Client: The target is a dienelactone hydrolase family protein from Actinomycetes: DCPAAVDGPVALVGYCMGAQLALYTAGTHPDRVAAVAGFHGARLATDLPDSPHLLADRITAEVYFGQAENDSAKELERLEKALSEAGVRHRCEVYPGTQHGYTQADTSAYDEEGDRRHRAAMLDLLSRTFRQQSR

The starting design is an 82-residue minibinder: SLLDFLAKLLAERFGLSPPEAEKIRDFLSPILSEKPDDVDAGEGVFSVDDDDDDDDDDDDDDRLRIKVSRFNGGAIITLDFQ

Backbone model:
């Protein structure tokens, strides 16, 4: 609708409900979002009509999720199926031994290994996203 | 614009009234309008209205930490619910 004010692609990195918002945004604005990295995301594939997995066929971004072991396995399976059926470039992982919030250093959920793994996965995705912009 | 898009999505996500939505735009505007010669990052924390609890021992409000890193060729936006 409005002219784009951003000159280049946008990558969204989301935590908890921020991961849901990031994924949703990739579905509603595929022309602006080039990558989504979500970590211990919540409500990614619910039964509600505004669930972001329902927008998978609109997503053009590359998607990565690093989920905690106690995040919903059924929602992650549902999301991964939707992304696969839509042909979205994606990878979804469950980090062994982690709890929701494993990146949050001030909480009992913090997991140093999971935190390190998430930063590595995020950097890897972002490097691919912005290295491919010369065409 | 990215400002308009993010402000609208956040206002809808948090169920905000029009005056509260304008505060989101004012909050985001300086972060998103920065245009440094090199990579720069703006950061802010937006709190939802549930922060008036009485028990004093913890702030259990919903807080969204937003970080924007802009550079030549793109931007990275972090949406960190606490």
């Amino acid at each position: 609708d409005c002219p784009a004010a951003v000159d280049g692609p946008v990558a969204l990195v989301g935590y908890c409900m921020g991961a849901q918002l990031a994924l949703y945004t990739a579905g509603t604005h595929p022309d602006r979002v080039a990558a989504v990295a979500g970590f211990h995301g919540a409500r990614l594939a619910t039964d509600l009509p505004d669930s972001p997995h329902l927008l998978a066929d609109r997503i053009t971004a590359e998607v990565y999720f690093g989920q905690a072991e106690n995040d919903s396995a059924k929602e992650l399976e549902r999301l991964e199926k939707a992304l696969s059926e839509a042909g979205v470039r994606h990878r979804c992982e469950v980090y062994p031994g982690t709890q929701h919030g494993y990146t949050q250093a001030d909480t009992s959920a913090y997991d140093e290994e999971g935190d390190r793994r998430h930063r590595a996965a995020m950097l890897d995705l972002l490097s691919r996203t912005f290295r491919q912009q010369s065409r | 614009s990215l400002l308009d898009f993010l402000a609208k999505l956040l206002a809808e996500r948090f169920g905000l009234s029009p005056p509260e939505a304008e505060k989101i735009r004012d909050f985001l505007s300086p972060i998103l309008s920065e245009k440094p010669d090199d990579v720069d990052a703006g950061e802010g924390v937006f709190s939802v209205d549930d922060d008036d609890d009485d028990d004093d021992d913890d702030d259990d409000d919903d807080r969204l930490r937003i970080k924007v890193s802009r550079f030549n060729g793109g931007a990275i936006i972090t949406l960190d619910f606490q």

How does it sit?

Consultant: Every structure and every change in binding described here is a computational estimate, not a measurement. The binder's third strand pairs with a target strand, with A75, I77 and L79 making backbone hydrogen bonds to target P9, A11, V13 and Y15. Binder F5 and L9, in the first helix, rest against the target's stretch from L21 to H29, while binder F71 and I76 meet target F130.

Client: Does the I77N variant bind more tightly or more loosely than this parent?

Consultant: Far more loosely, by prediction. Binder I77 lies against target V10 and L12, whereas the variant has no reliable placement. Asparagine is probably too polar for those hydrophobic neighbours.

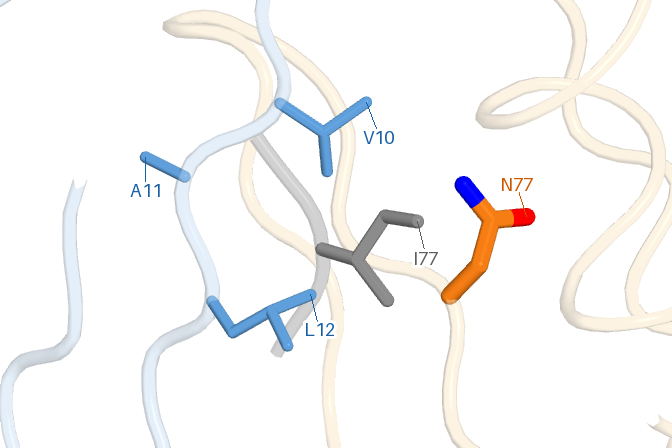
I77N overlaid on the parent's pose near target V10, A11 and L12, with the old side chain gray, the new one orange and target residues blue. Throughout, dashed lines are the polar contacts of just the one model drawn; the discussion ignores those that don't recur across predictions.

Client: Does L79F bring about stronger binding?

Consultant: No, predicted binding weakens. Leucine fits against target G18, L21 and A22. With phenylalanine the binder sits differently, and this residue meets target V13, L126 and F130, suggesting that the ring is too bulky for the original site.

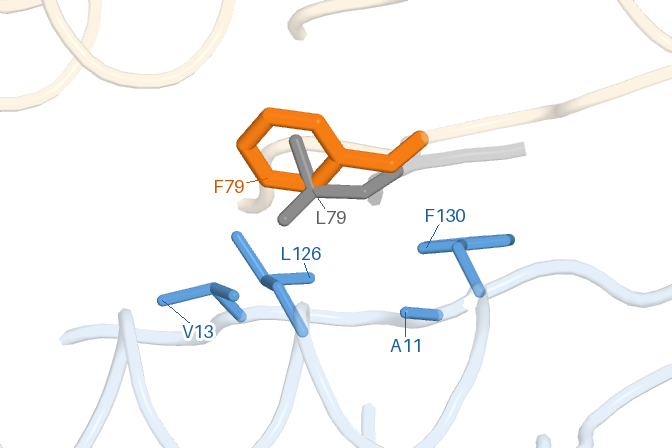
L79F, with the parent overlaid on the new pose, near target A11, V13, L126 and F130.

Client: Is the L79D variant worse at binding than the parent?

Consultant: Yes, it is predicted to be much worse, and no dependable pose emerges. Burying a carboxylate where leucine meets target L21 and A22 would likely be costly.

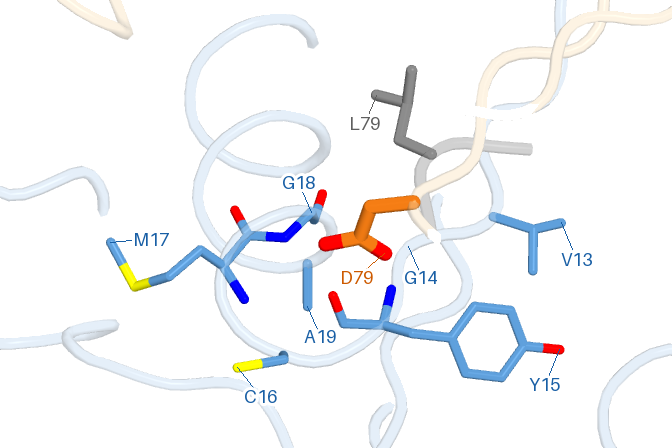
L79D on the parent's pose, beside target V13 through A19.

Client: Does D4G+F5Q+D80K favour or disfavour binding?

Consultant: It disfavours modelled binding, and the pose changes. Binder position 4 has no steady contact either way, but Q5 loses phenylalanine's hold on target T25 and H29. Binder position 80 leaves target Y15 for V10, bringing lysine near the likewise positive target R32. The blame cannot be assigned to one substitution.

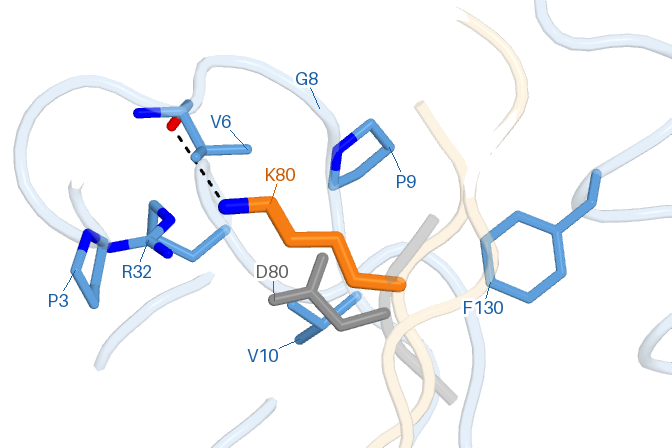
D80K, with the parent overlaid on the new pose, near target V10 and R32.

Client: Which direction does binding move with R70Q+A75V+I76M+F81A?

Consultant: Downward, in the prediction, with a shifted pose. Binder position 70 loses a faint contact with target V6. V75 rests on target V6 and V10 but lacks the bond to P9, M76 trades target F130 for V13, and A81 adds a backbone bond to target M17. These mixed changes reveal no single cause.

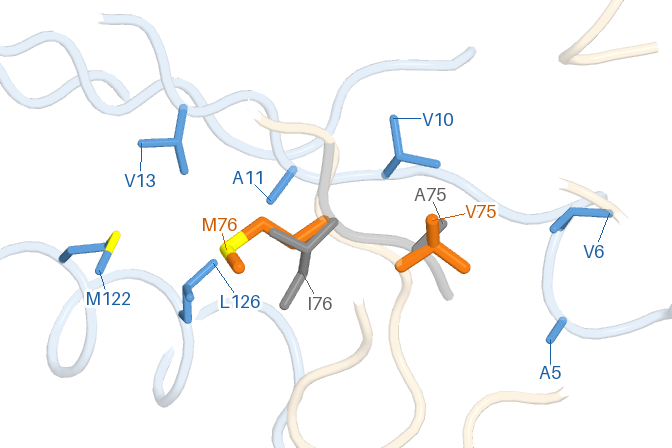
A75V+I76M near target V6, V10, V13 and L126.

Client: Does T78I+L79I+F81Y give better affinity?

Consultant: No, poorer predicted affinity, so the starting design remains the parent. The original residues touch target Y15, L21 and M17, respectively. The variant cannot be placed with confidence, leaving the loss unexplained.

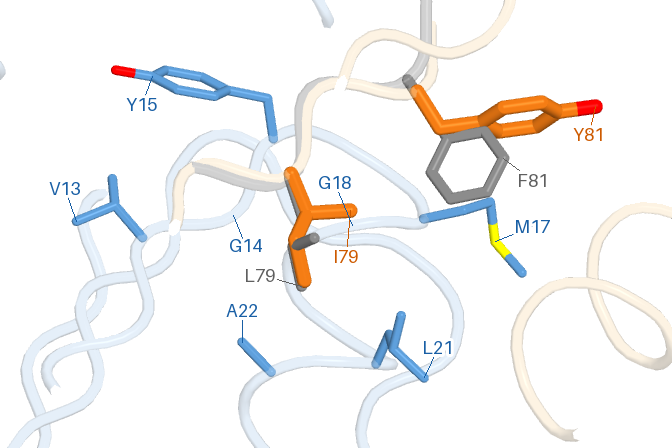
L79I+F81Y near target Y15, M17, G18 and L21.

Client: Does the I76L variant bind more tightly or more loosely?

Consultant: More tightly, as modelled, and it becomes the parent. Isoleucine touches target L126 and F130; leucine keeps L126 and reaches A11 and V13 instead of F130. Moving the branch point may let it nestle better between the target's strand and helix. The gain comes despite binder D60 nearing the like-charged target D106.

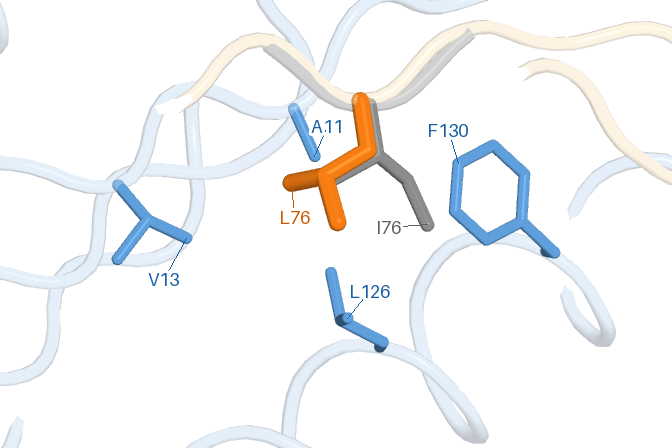
I76L among target A11, V13, L126 and F130.

Client: Does F5E bring about stronger binding than the new parent's?

Consultant: No, computed binding weakens sharply, with no trustworthy pose. Binder F5 spans target Y24, T25, T28 and H29, a surface that a charged glutamate probably covers poorly.

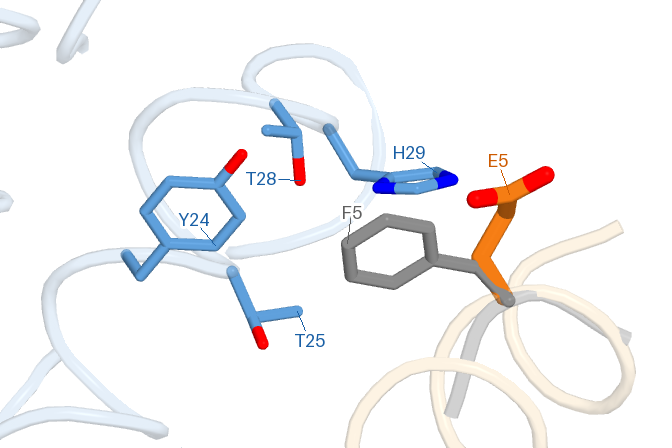
F5E beside target Y24, T25, T28 and H29.

Client: Is the S1L+G74L+A75V+L79H variant worse at binding?

Consultant: Yes, far worse by prediction, and its placement is uncertain. Binder S1 and G74 only graze the target, and A75 bonds through its backbone. A polar histidine ring against target G18 and L21 is a plausible culprit, though it is not isolated here.

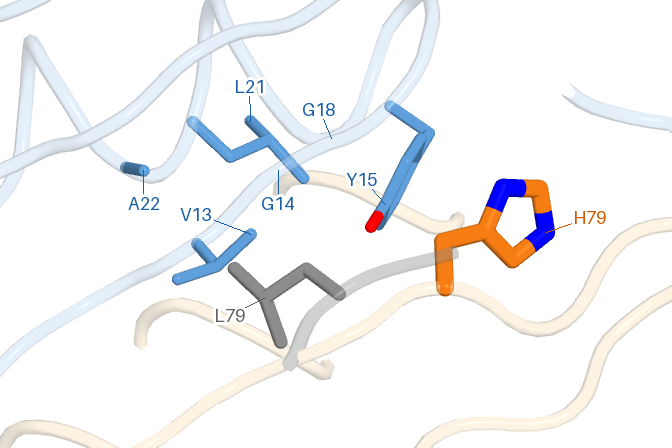
L79H on the parent's pose, near target G18, L21 and A22.

Client: Comment on whether F5L+I77W+L79N favours or disfavours binding.

Consultant: It strongly disfavours predicted binding, leaving no clear pose. The binder loses its ring against target Y24, gains bulk at target L12 and puts an amide by target L21. Any of these could hurt.

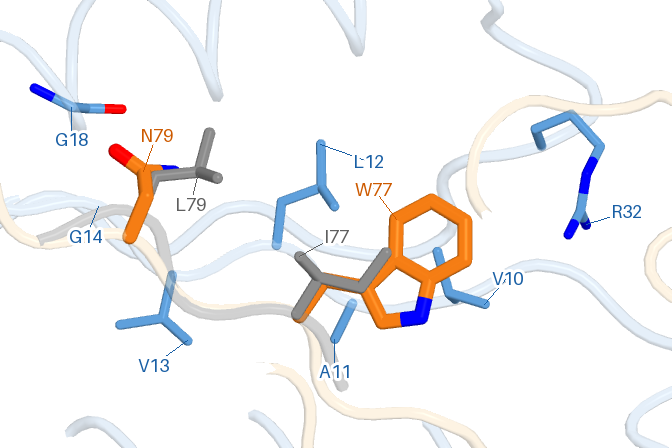
I77W+L79N near target V10, L12, V13 and G18.

Client: Which way does binding move with F5N+L76E+L79S?

Consultant: Steeply downward, as computed, with no convincing arrangement. Three hydrophobic binder residues turn polar or charged, presumably giving up their packing around target Y24, L126 and L21.

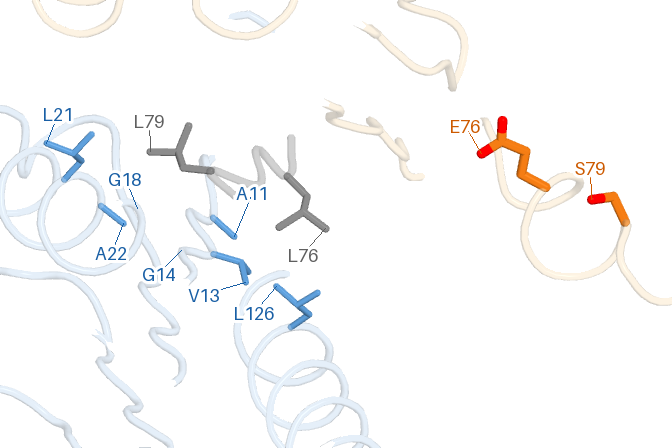
L76E+L79S on the parent's pose, near target A11, V13, L21 and L126.

Client: Does L6M+G74N+L79I+F81Y give better affinity than the parent has?

Consultant: Yes, better predicted affinity, and all four carry forward. Where glycine only brushes the target, binder N74 hydrogen-bonds to the backbone of target P9 and leans on F130. M6 retains target T25, I79 preserves leucine's contacts, and Y81 keeps target M17 but loses G18 and L21. L79I+F81Y also appears in an earlier losing variant, so context seems to matter.

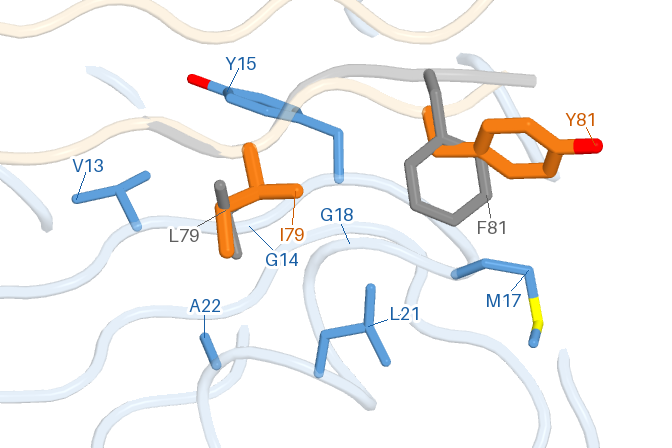
L79I+F81Y beside target V13, Y15, M17, G18 and L21.

Client: Does the F5L+L32N+E34V variant bind more tightly or more loosely?

Consultant: Much more loosely, in the model. Of phenylalanine's four target partners, L5 keeps only H29. The pose shifts, and binder L2, M6 and L9 each lose a contact, although new ones form. Binder positions 32 and 34 hardly reach the target, which points to the missing ring without proving it responsible.

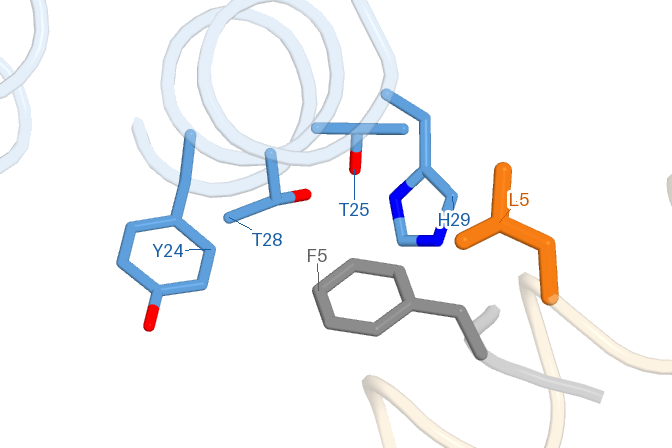
F5L near target Y24, T25, T28 and H29.

Client: Does E34S+D50L+T78I bring about stronger binding?

Consultant: Yes, stronger binding is predicted, making this the parent. Like threonine, I78 lies on target V13 and Y15, but a fully hydrophobic side chain may suit them better. Binder S34 skims target D7, and binder L50 has no steady contact. Elsewhere, binder M6, L32 and Y81 gain target L12, R32 and C16, respectively, while N74 loses its bond to target P9. No single substitution can take the credit.

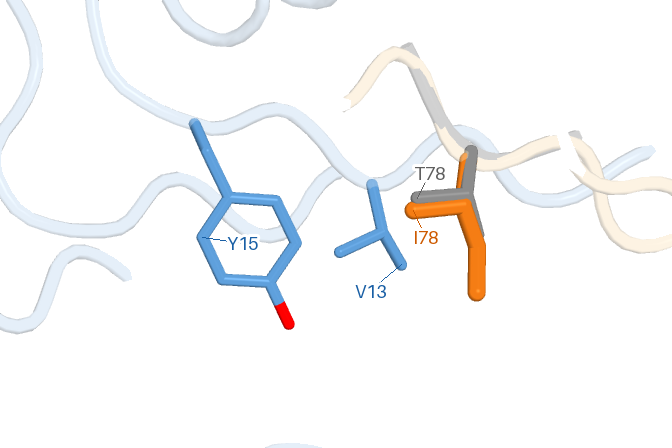
T78I against target V13 and Y15.

Client: Is the R13E+F14M+L32E+I79T variant worse at binding?

Consultant: Yes, it is expected to be far worse, and lacks a reliable pose. R13E reverses the charge in a salt bridge with target D50, F14M removes a ring from target M17 and L21, and I79T adds polarity by target G18. Binder L32 bonds to target R32 through backbone, so that substitution is harder to interpret.

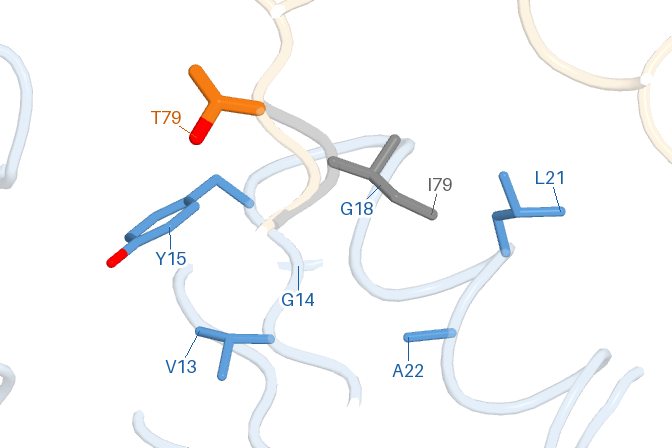
I79T near target V13, Y15, G18 and L21.

Client: Does R13Y favour or disfavour binding?

Consultant: It greatly disfavours modelled binding, and the binder's position becomes uncertain. Arginine hydrogen-bonds to target Q20, lies along L21 and pairs with target D50. Tyrosine cannot form that salt bridge, which may explain the drop.

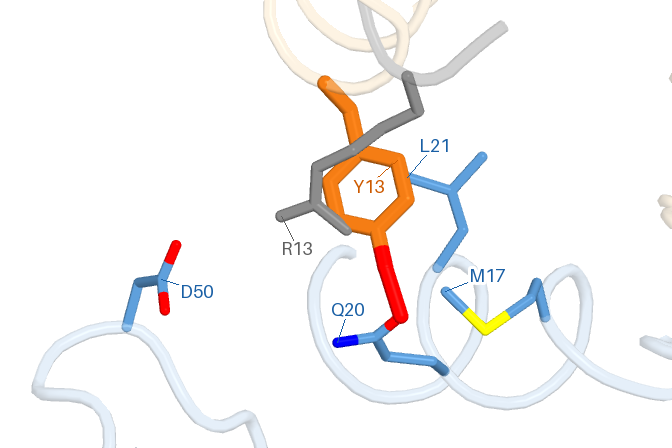
R13Y among target M17, Q20, L21 and D50.

Client: Which design is best overall?

Consultant: The one carrying L6M+E34S+D50L+G74N+I76L+T78I+L79I+F81Y, which has a confidently modelled interface and is predicted to bind far better than the start: SLLDFMAKLLAERFGLSPPEAEKIRDFLSPILSSKPDDVDAGEGVFSVDLDDDDDDDDDDDDRLRIKVSRFNGNALIIIDYQ

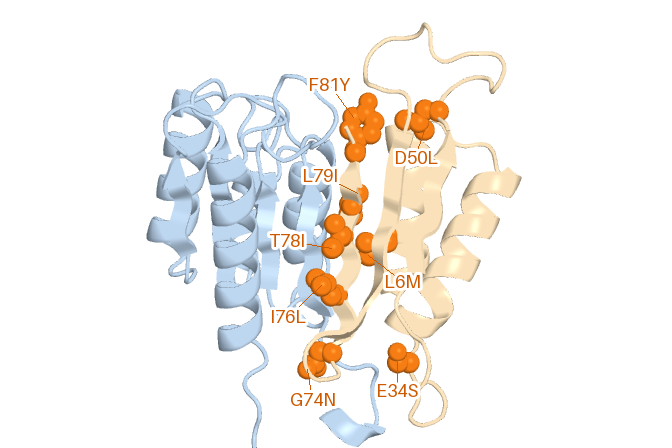
The final complex, with the target pale blue, the binder pale orange and side chains that differ from the start as orange spheres.

Client: What does this target want from a binder?

Consultant: The predictions favour a strand whose positions 75, 77 and 79 pair with the backbone of target A11, V13 and Y15. Its side chains should be aliphatic: leucine at 76, isoleucine at 77, leucine or isoleucine at 79 and, in the final context, isoleucine at 78.

They also favour a helix presenting aromatic F5 to target Y24, T25, T28 and H29, and positive R13 to target Q20 and D50. Binder F14 and Y81 cover target M17, and binder F71 covers target L126 and F130, though their individual worth is untested.

They argue against polar residues at binder positions 77 and 79, a bulky ring at 79, and giving up either F5 or R13.